# Fitting a nanobody to a chagasin-domain protein

The surface our binder covers runs across several strands, a short helix and neighbouring loops, mixing acidic side chains with aromatic rings. It belongs to a proteinase inhibitor I42 chagasin domain-containing protein from Methanomicrobiales.

Target sequence: MCLLGAGCTSQPTEEGTPTATPTPAETATPAPAAEYVFNETNNNETVTLPAGSEITISLDENPTTGYEWNVTSSAGLEYVNDTYIAPETGLVGAGGVHVWEYTAAEKGAGEFSAIYKRSWEETTGNETTFSMTFTIE

Starting nanobody: QVQLQESGGGLVQPGGSLRLSCAASGSTSRIGLMGWYRQVPGKERELVATISTDGRIEFADSARGRFTISRGNAKNTVYLQMNNLKPEDTAVYYCWSFLLGEGSTSTWGQGTQVTVSS

Structure prediction before any mutation:
């Protein structure tokens, strides 16, 4: 029974593939936070997700060419950790995958921005970039 | 935050061998990948070899078969064994580390000169 008047929480957004509890709102209990996973195909997207959600962003990266992602995140996203998964020994030029993890910590806006460049070269404005914006509810 | 210190460079005749060492200190838990680059004056730095924390190795084509890269027991030291050295291997060799975290993720040693000359 929904006794919070118009405050009953409806279903999570449909954009991601959340692993969160499927059952909306037979009770006043809010839906649990979910895990959201993104990659290069989500470049320049805006995503709406609940506060407390986990955000995982995976980008291809080949630091053996000298190129690396220089990442900036905004308030609202709380950095958790990151890892670099190197290619198997013996693969030439394959590159690996860099995985960043965040928590959507505070309601409002969040941003993840990255520029792919060599650390010893000046930024020219022609670099490959990746950006996502989050509406945290 | 992470500092890298190289040693082992020097002058050697063609066909000779050298072993380079790189010791990391500071926030070493951030290290995701370590390795070696080299630079000939007037040219860009180029990869020589990398090794990940779980032991995955990549070599540049010019180094494959002649060079070996390994980690010390504490994982904070990396070695480059260079065999059958050629005059073309003359360069400044930089220890390099790819660091985890936000922002700039590379750090570099000061460089050690390797000269292959008769």
């Amino acid at each position: 029974m929904c006794l919070l008047g118009a405050g009953c929480t409806s279903q999570p957004t449909e954009e991601g593939t959340p692993t969160a509890t499927p059952t909306p709102a037979e009770t006043a209990t809010p839906a649990p936070a979910a895990e959201y996973v993104f990659n290069e195909t989500n470049n320049n997207e805006t995503v709406t997700l609940p506060a407390g959600s986990e955000i995982t962003i995976s980008l291809d990266e080949n630091p053996t060419t000298g190129y690396e992602w220089n990442v900036t995140s905004s308030a609202g996203l709380e950095y958790v950790n990151d890892t670099y998964i190197a290619p198997e020994t013996g693969l030439v030029g394959a590159g690996g995958v860099h995985v960043w993890e965040y928590t959507a910590a505070e309601k409002g806006a969040g941003e993840f921005s990255a520029i792919y460049k060599r650390s010893w070269e000046e930024t020219t404005g022609n670099e490959t970039t990746f950006s996502m914006t989050f509406t945290i509810e | 935050q992470v500092q890298l210190q190289e040693s082992g460079g020097g002058l050697v005749q063609p066909g000779g061998s050298l072993r380079l060492s790189c010791a990391a200190s500071g926030s070493t838990s951030r290290i995701g990948l370590m390795g070696w680059y080299r630079q000939v004056p007037g040219k860009e730095r180029e990869l020589v070899a990398t090794i990940s924390t779980d032991g995955r190795i990549e070599f540049a084509d010019s180094a494959r078969g002649r060079f070996t890269i390994s980690r010390g027991n504490a994982k904070n030291t990396v070695y480059l064994q260079m065999n059958n050295l050629k005059p073309e291997d003359t360069a400044v060799y930089y220890c390099w580390s790819f660091l985890l975290g936000e922002g700039s993720t590379s750090t570099w040693g000061q460089g050690t000169q390797v000269t292959v000359s008769s």

Every structure and outcome here is computed rather than measured. Numbering is sequential along each chain and follows no antibody scheme. Each step makes replacements in the best binder so far, which we call the reference.

## 1. T53S

How does T53S affect predicted binding? It doesn't, really. Neither threonine nor serine at this CDR2 position makes lasting contact with the target, so the starting design remains the reference.

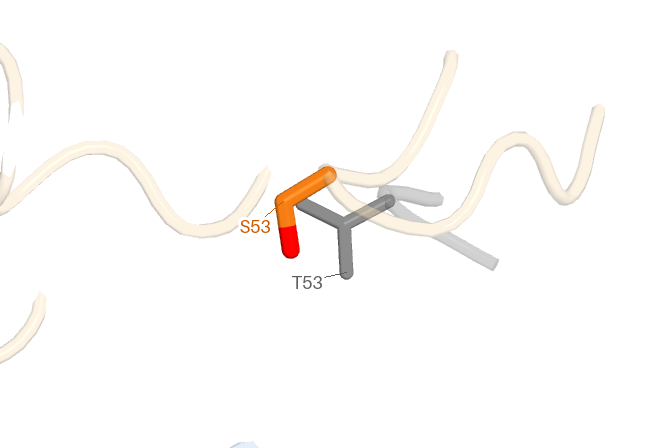
T53S, with no target residue near enough to draw; close-ups show old side chains in gray, new ones in orange and target residues in blue. Here and below, any dashes link polar atoms that lie close in one sampled model; the text follows the consensus of the predictions, so the two can differ.

## 2. G32Y/E58S/E102Q

Would G32Y/E58S/E102Q make the binder better? Probably, yes, by the prediction, and all three replacements carry forward.

In CDR1, Tyr32 rests against target Tyr84, where glycine offered no side chain. In CDR2, Ser58 gives up glutamate's contact with target Thr64 and grazes Val92. In CDR3, Gln102 stays against target Tyr79 but loses hydrogen bonds to target Ser73 and Tyr102. The added ring may help, as may shedding negative charge near an acidic target, but we cannot separate these effects.

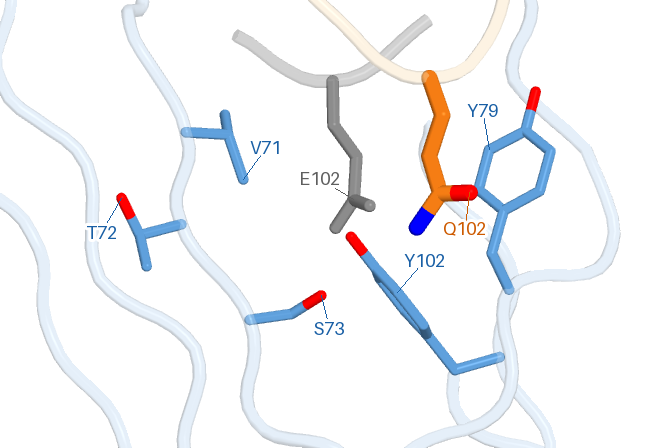
E102Q beside target Ser73, Tyr79 and Tyr102.

## 3. L100R

Is L100R expected to enhance affinity or reduce it? To reduce it, sharply. Leu100 in CDR3 lies against the target strand at Asp82 and Thr83, whereas arginine only brushes Asp82. An opposite charge is apparently no substitute for leucine's compact, nonpolar fit.

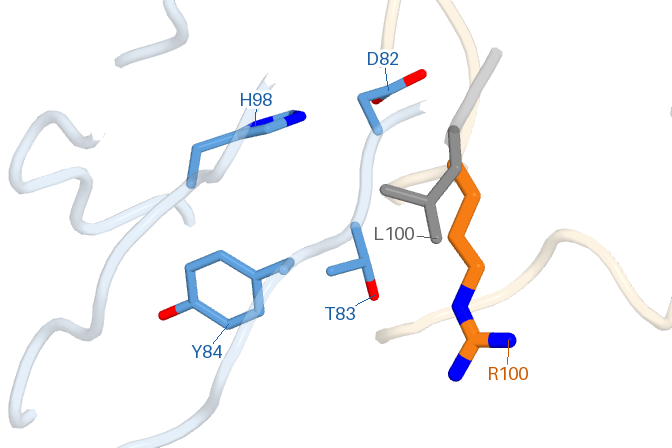
L100R beside target Asp82, Thr83, Tyr84 and His98.

## 4. S58W/L100Y

Does S58W/L100Y retain less predicted affinity than the reference? Yes, far less.

Binder Trp58 reaches target Thr65, while Tyr100 trades target Asp82 and Thr83 for Tyr84. The nanobody shifts, and its framework loses both Tyr37's hydrogen bond to the target's Pro63 backbone and Glu44's salt bridge with target Arg118. Accommodating the larger rings may cost these contacts elsewhere.

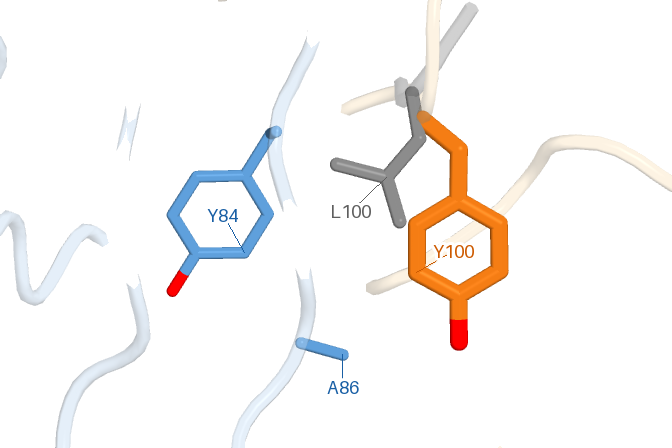
L100Y near target Tyr84 and Ala86, with the old binder laid onto the new pose.

## 5. Q102D

Suppose we swap in Q102D. Is that an upgrade? No, it is a predicted downgrade. The shorter aspartate scarcely reaches target Tyr79, where glutamine sat closely, which suggests that length matters here. A new hydrogen bond from binder Trp96 to target Glu68 does not make up the difference.

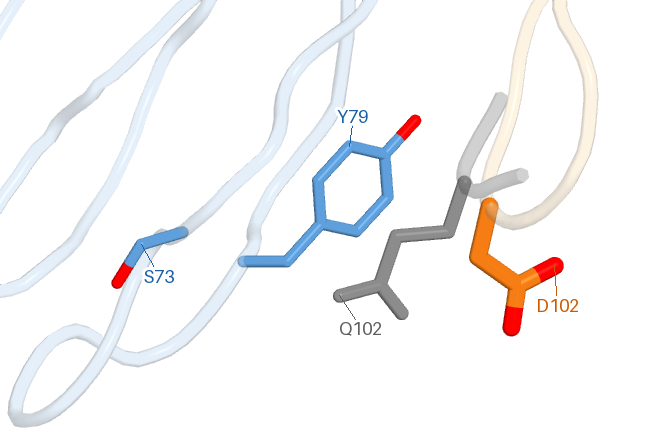
Q102D beside target Ser73 and Tyr79.

## 6. F59Y/L100W/G101V

Assume F59Y/L100W/G101V is introduced. Is binding predicted to drop? Yes, steeply.

The binder can no longer be placed reliably, so we have only the old contacts. Its Phe59 skimmed target Val92, its Leu100 met Asp82 and Thr83, and its Gly101 backbone hydrogen-bonded to Asp82. Crowding in CDR3 is plausible but unproven.

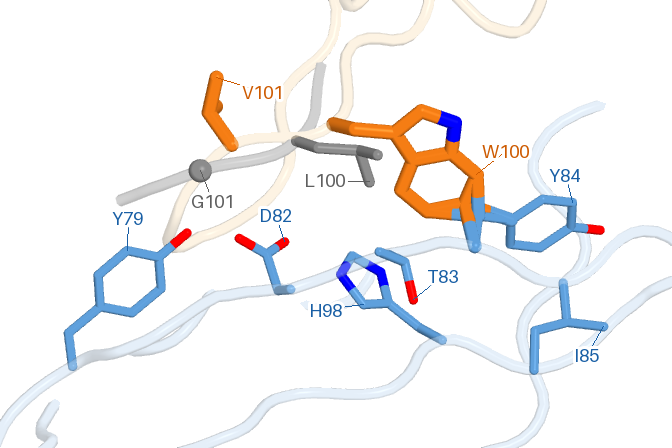
L100W/G101V near target Tyr79, Asp82, Thr83, Tyr84 and His98.

## 7. L100R/S106E

How does L100R/S106E affect predicted binding? Very negatively, and no trustworthy pose emerges.

Arginine at binder position 100 is already costly alone. Binder Ser106, also in CDR3, hydrogen-bonded to target Glu68, and a glutamate there might add repulsion.

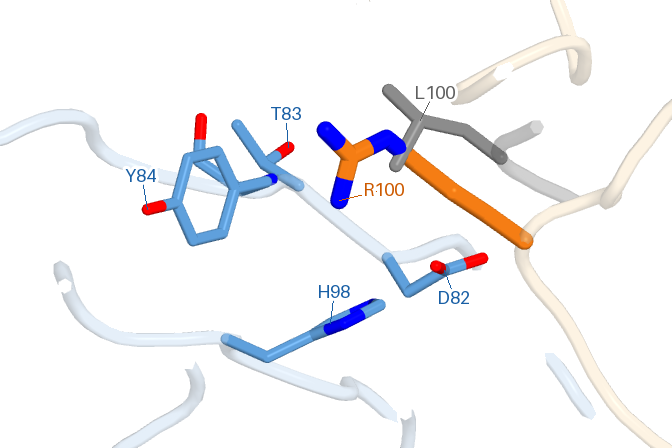
L100R near target Asp82, Thr83, Tyr84 and His98.

## 8. F98L

Would F98L improve the binder? Probably not; the prediction looks far worse.

Phe98 in CDR3 touches target Glu61, Pro63 and Tyr84, bridging the helix and strands. With leucine, the binder's placement becomes uncertain. Hydrophobicity alone seems insufficient, and the site probably needs a broad, flat ring.

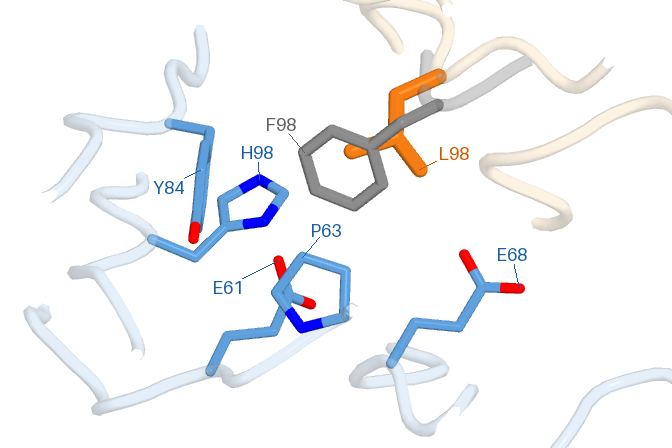
F98L among target Glu61, Pro63, Glu68, Tyr84 and His98.

## 9. Y32T/L100P/S106Y

Should we expect Y32T/L100P/S106Y to raise affinity or lower it? We should expect a large fall.

Binder Thr32 loses target Tyr84, and Pro100 keeps target Asp82 but not Thr83. Binder Tyr106 leans on target Glu68 and hydrogen-bonds to Glu61 instead. The pose moves too, pulling framework Tyr37 off target Gly66. Proline may constrain the loop, though no single replacement can take the blame.

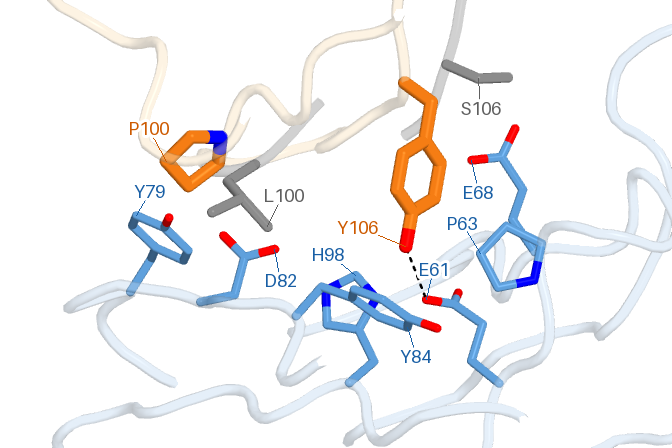
L100P/S106Y near target Glu61, Glu68, Asp82 and Tyr84.

## 10. Y32K/S58I/L100F

Does Y32K/S58I/L100F hold less modelled affinity than the reference? Yes, much less.

There is no dependable pose to inspect. The replacements remove both the tyrosine against target Tyr84 and the leucine against Asp82 and Thr83, and we cannot tell what binder Ile58 contributes.

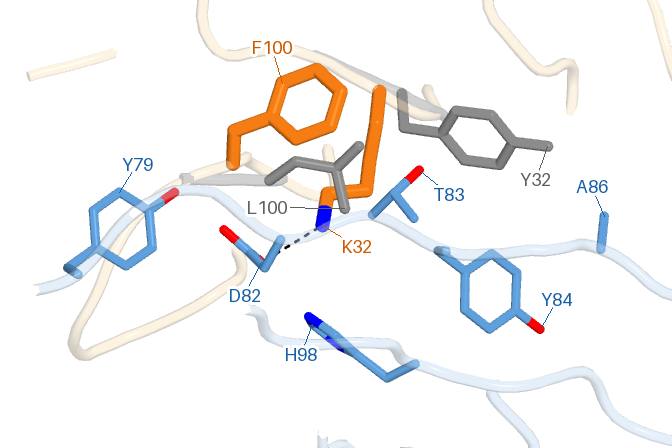
Y32K/L100F near target Asp82, Thr83, Tyr84 and Ala86.

## 11. S58Y/F98W

Suppose we put in S58Y/F98W. Is that an upgrade? Yes, a predicted upgrade, and it becomes the reference.

Where serine only grazed target Val92, binder Tyr58 lies against Thr64, Val92 and Gly93. Binder Trp98 keeps phenylalanine's partners and adds target His98. That fits a preference for a broad aromatic surface at position 98, although this step isolates neither replacement.

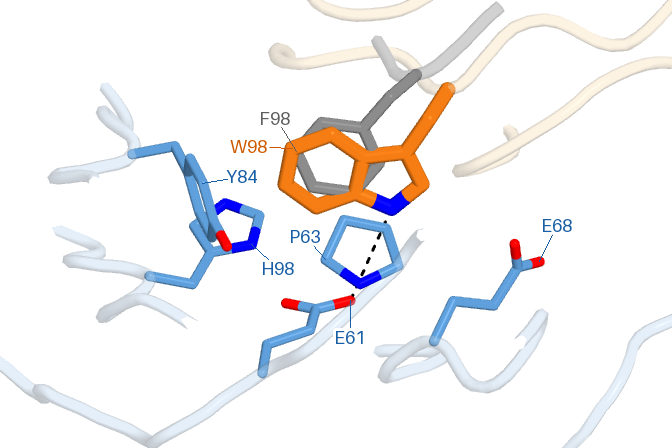
F98W among target Glu61, Pro63, Glu68, Tyr84 and His98.

## 12. Y32S/W98F/T105N

With Y32S/W98F/T105N, is binding predicted to fall? Yes, a long way.

Binder Ser32 hardly reaches target Tyr84, and Phe98 gives up target His98. In CDR3, Thr105 hydrogen-bonded to target Glu68 and Asn70, whereas asparagine bonds to the target's Trp69 backbone. These losses apparently outweigh a new salt bridge between binder Arg30 and target Asp82.

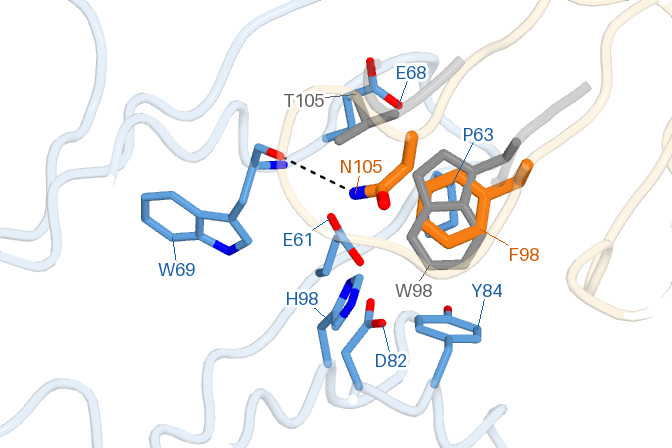
W98F/T105N near target Pro63, Glu68, Trp69, Tyr84 and His98.

## 13. T53S

What does T53S do to predicted binding in the present reference? Very little. Neither side chain engages the target steadily, and threonine stays.

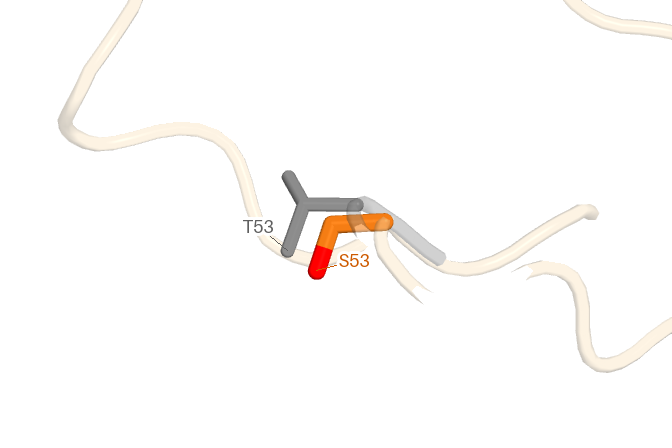
T53S, with no target residue close enough to show.

## 14. L100F

Would L100F make a better binder? Probably not; it is predicted to be much worse.

In this reference, leucine contacts target Thr83, Tyr84 and His98, while phenylalanine keeps only Tyr84. Since both are hydrophobic, shape is the likely difference: a rigid ring may not settle where a branched chain does.

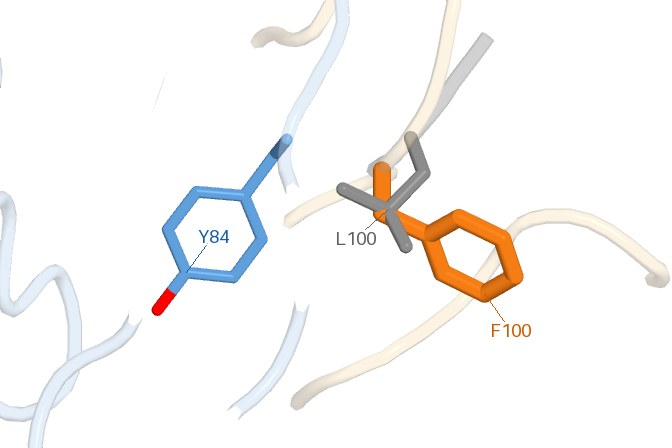
L100F beside target Tyr84, with the old binder laid onto the new pose.

## 15. T50I/G101Y

Is T50I/G101Y expected to strengthen binding or weaken it? To weaken it greatly.

Ile50 in CDR2 sits more closely against target Thr64 than threonine did. However, binder Tyr101 loses glycine's backbone hydrogen bond to target Asp82, and binder Trp98 loses target His98. Glycine may allow a loop shape that larger residues disfavor.

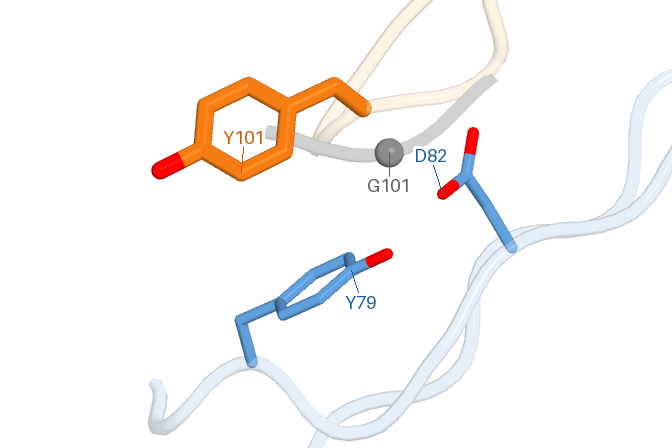
G101Y beside target Tyr79 and Asp82.

## 16. Y32E/I57V/Y58P

Does Y32E/I57V/Y58P retain less computed affinity than the reference? Yes, it retains less.

Binder Glu32 only skims target Tyr84. In CDR2, Val57 loses a faint contact with target Val92, and Pro58 merely brushes target Gly90 and Val92 in place of tyrosine's broader contact. Lost packing or added negative charge could each contribute.

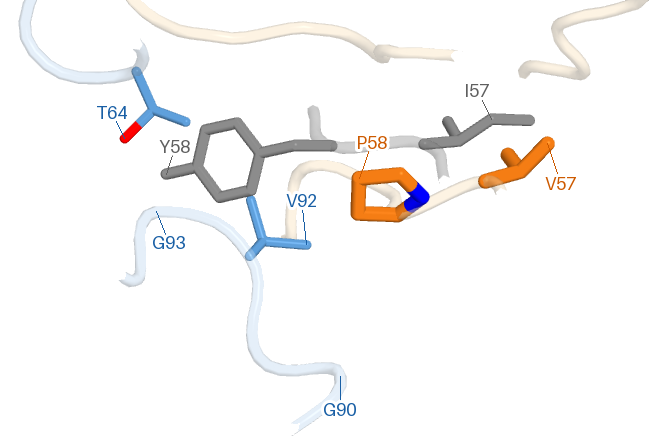
I57V/Y58P near target Thr64, Gly90, Val92 and Gly93.

## 17. Y58I

Suppose we make Y58I alone. Is that an upgrade? Yes, according to the prediction, and it becomes the reference.

Isoleucine only grazes target Thr64, whereas tyrosine lay against Thr64, Val92 and Gly93. The contacts do not explain this gain.

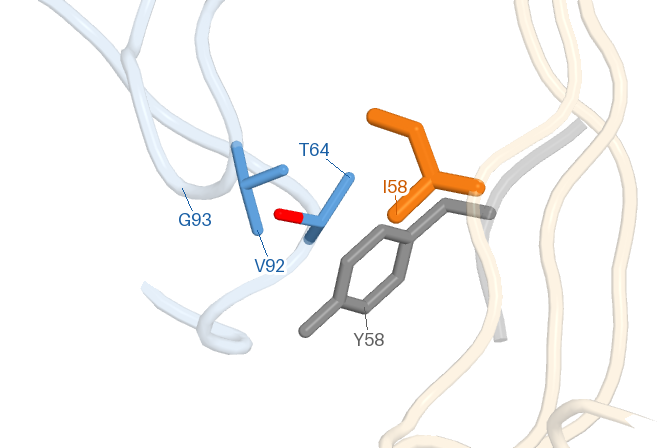
Y58I beside target Thr64, Val92 and Gly93.

## 18. L100I/S106R

Assume L100I/S106R is introduced. Is binding predicted to drop? Yes, severely.

Binder Ile100 abandons leucine's contacts with target Asp82, Thr83 and His98, and just touches Tyr84 and Ala86. Binder Arg106 turns serine's hydrogen bond with target Glu68 into a salt bridge, but the pose shifts and framework Tyr37 loses its bonds to the target backbone at Pro63 and Thr64. The new charge pair seems poor compensation for the disturbed fit.

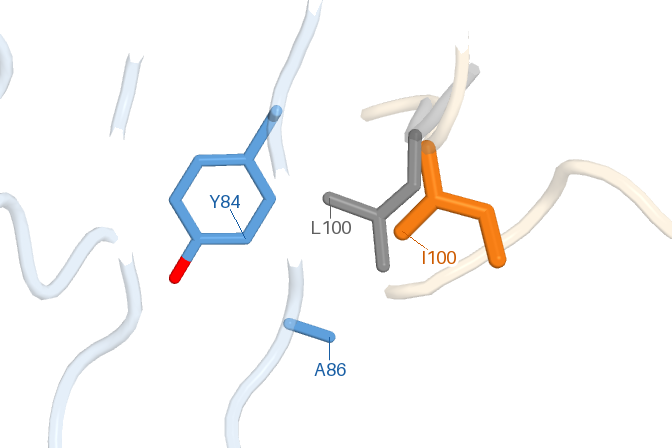
L100I near target Tyr84 and Ala86, with the old binder laid onto the new pose.

## What this target wants

The best design comes from step 17 and carries G32Y/E58I/F98W/E102Q relative to the start. It is predicted to bind far better than the starting nanobody, with a confidently modelled interface.

Final sequence: QVQLQESGGGLVQPGGSLRLSCAASGSTSRIYLMGWYRQVPGKERELVATISTDGRIIFADSARGRFTISRGNAKNTVYLQMNNLKPEDTAVYYCWSWLLGQGSTSTWGQGTQVTVSS

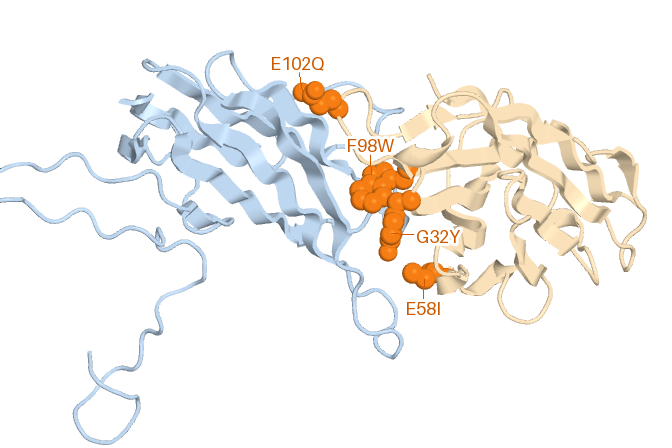
The final complex, with the target in pale blue, the binder in pale orange and side chains that differ from the start as orange spheres.

The predictions favor a closely fitted CDR3. Binder position 98 suits an aromatic ring, here tryptophan, spanning target Glu61, Pro63, Tyr84 and His98. Position 100 suits leucine: arginine and phenylalanine each fare far worse alone, as does every combination that replaces it. At 102, glutamine reaches target Tyr79 better than aspartate does.

Combined replacements give weaker support for binder Tyr32 against target Tyr84, binder Gly101 beside target Asp82, and the binder's small hydroxyl-bearing Thr105 and Ser106 at target Glu68. At binder position 58, isoleucine is favored over tyrosine despite making less contact.

The unchanged framework also carries the interface, with Tyr37 bonding to backbone around the target's helix, Glu44 pairing with target Arg118, and Trp108 resting on target Trp120. The predictions favor preserving this arrangement, and avoiding extra bulk or charge at binder positions 100, 101 and 106, even where a new salt bridge looks inviting.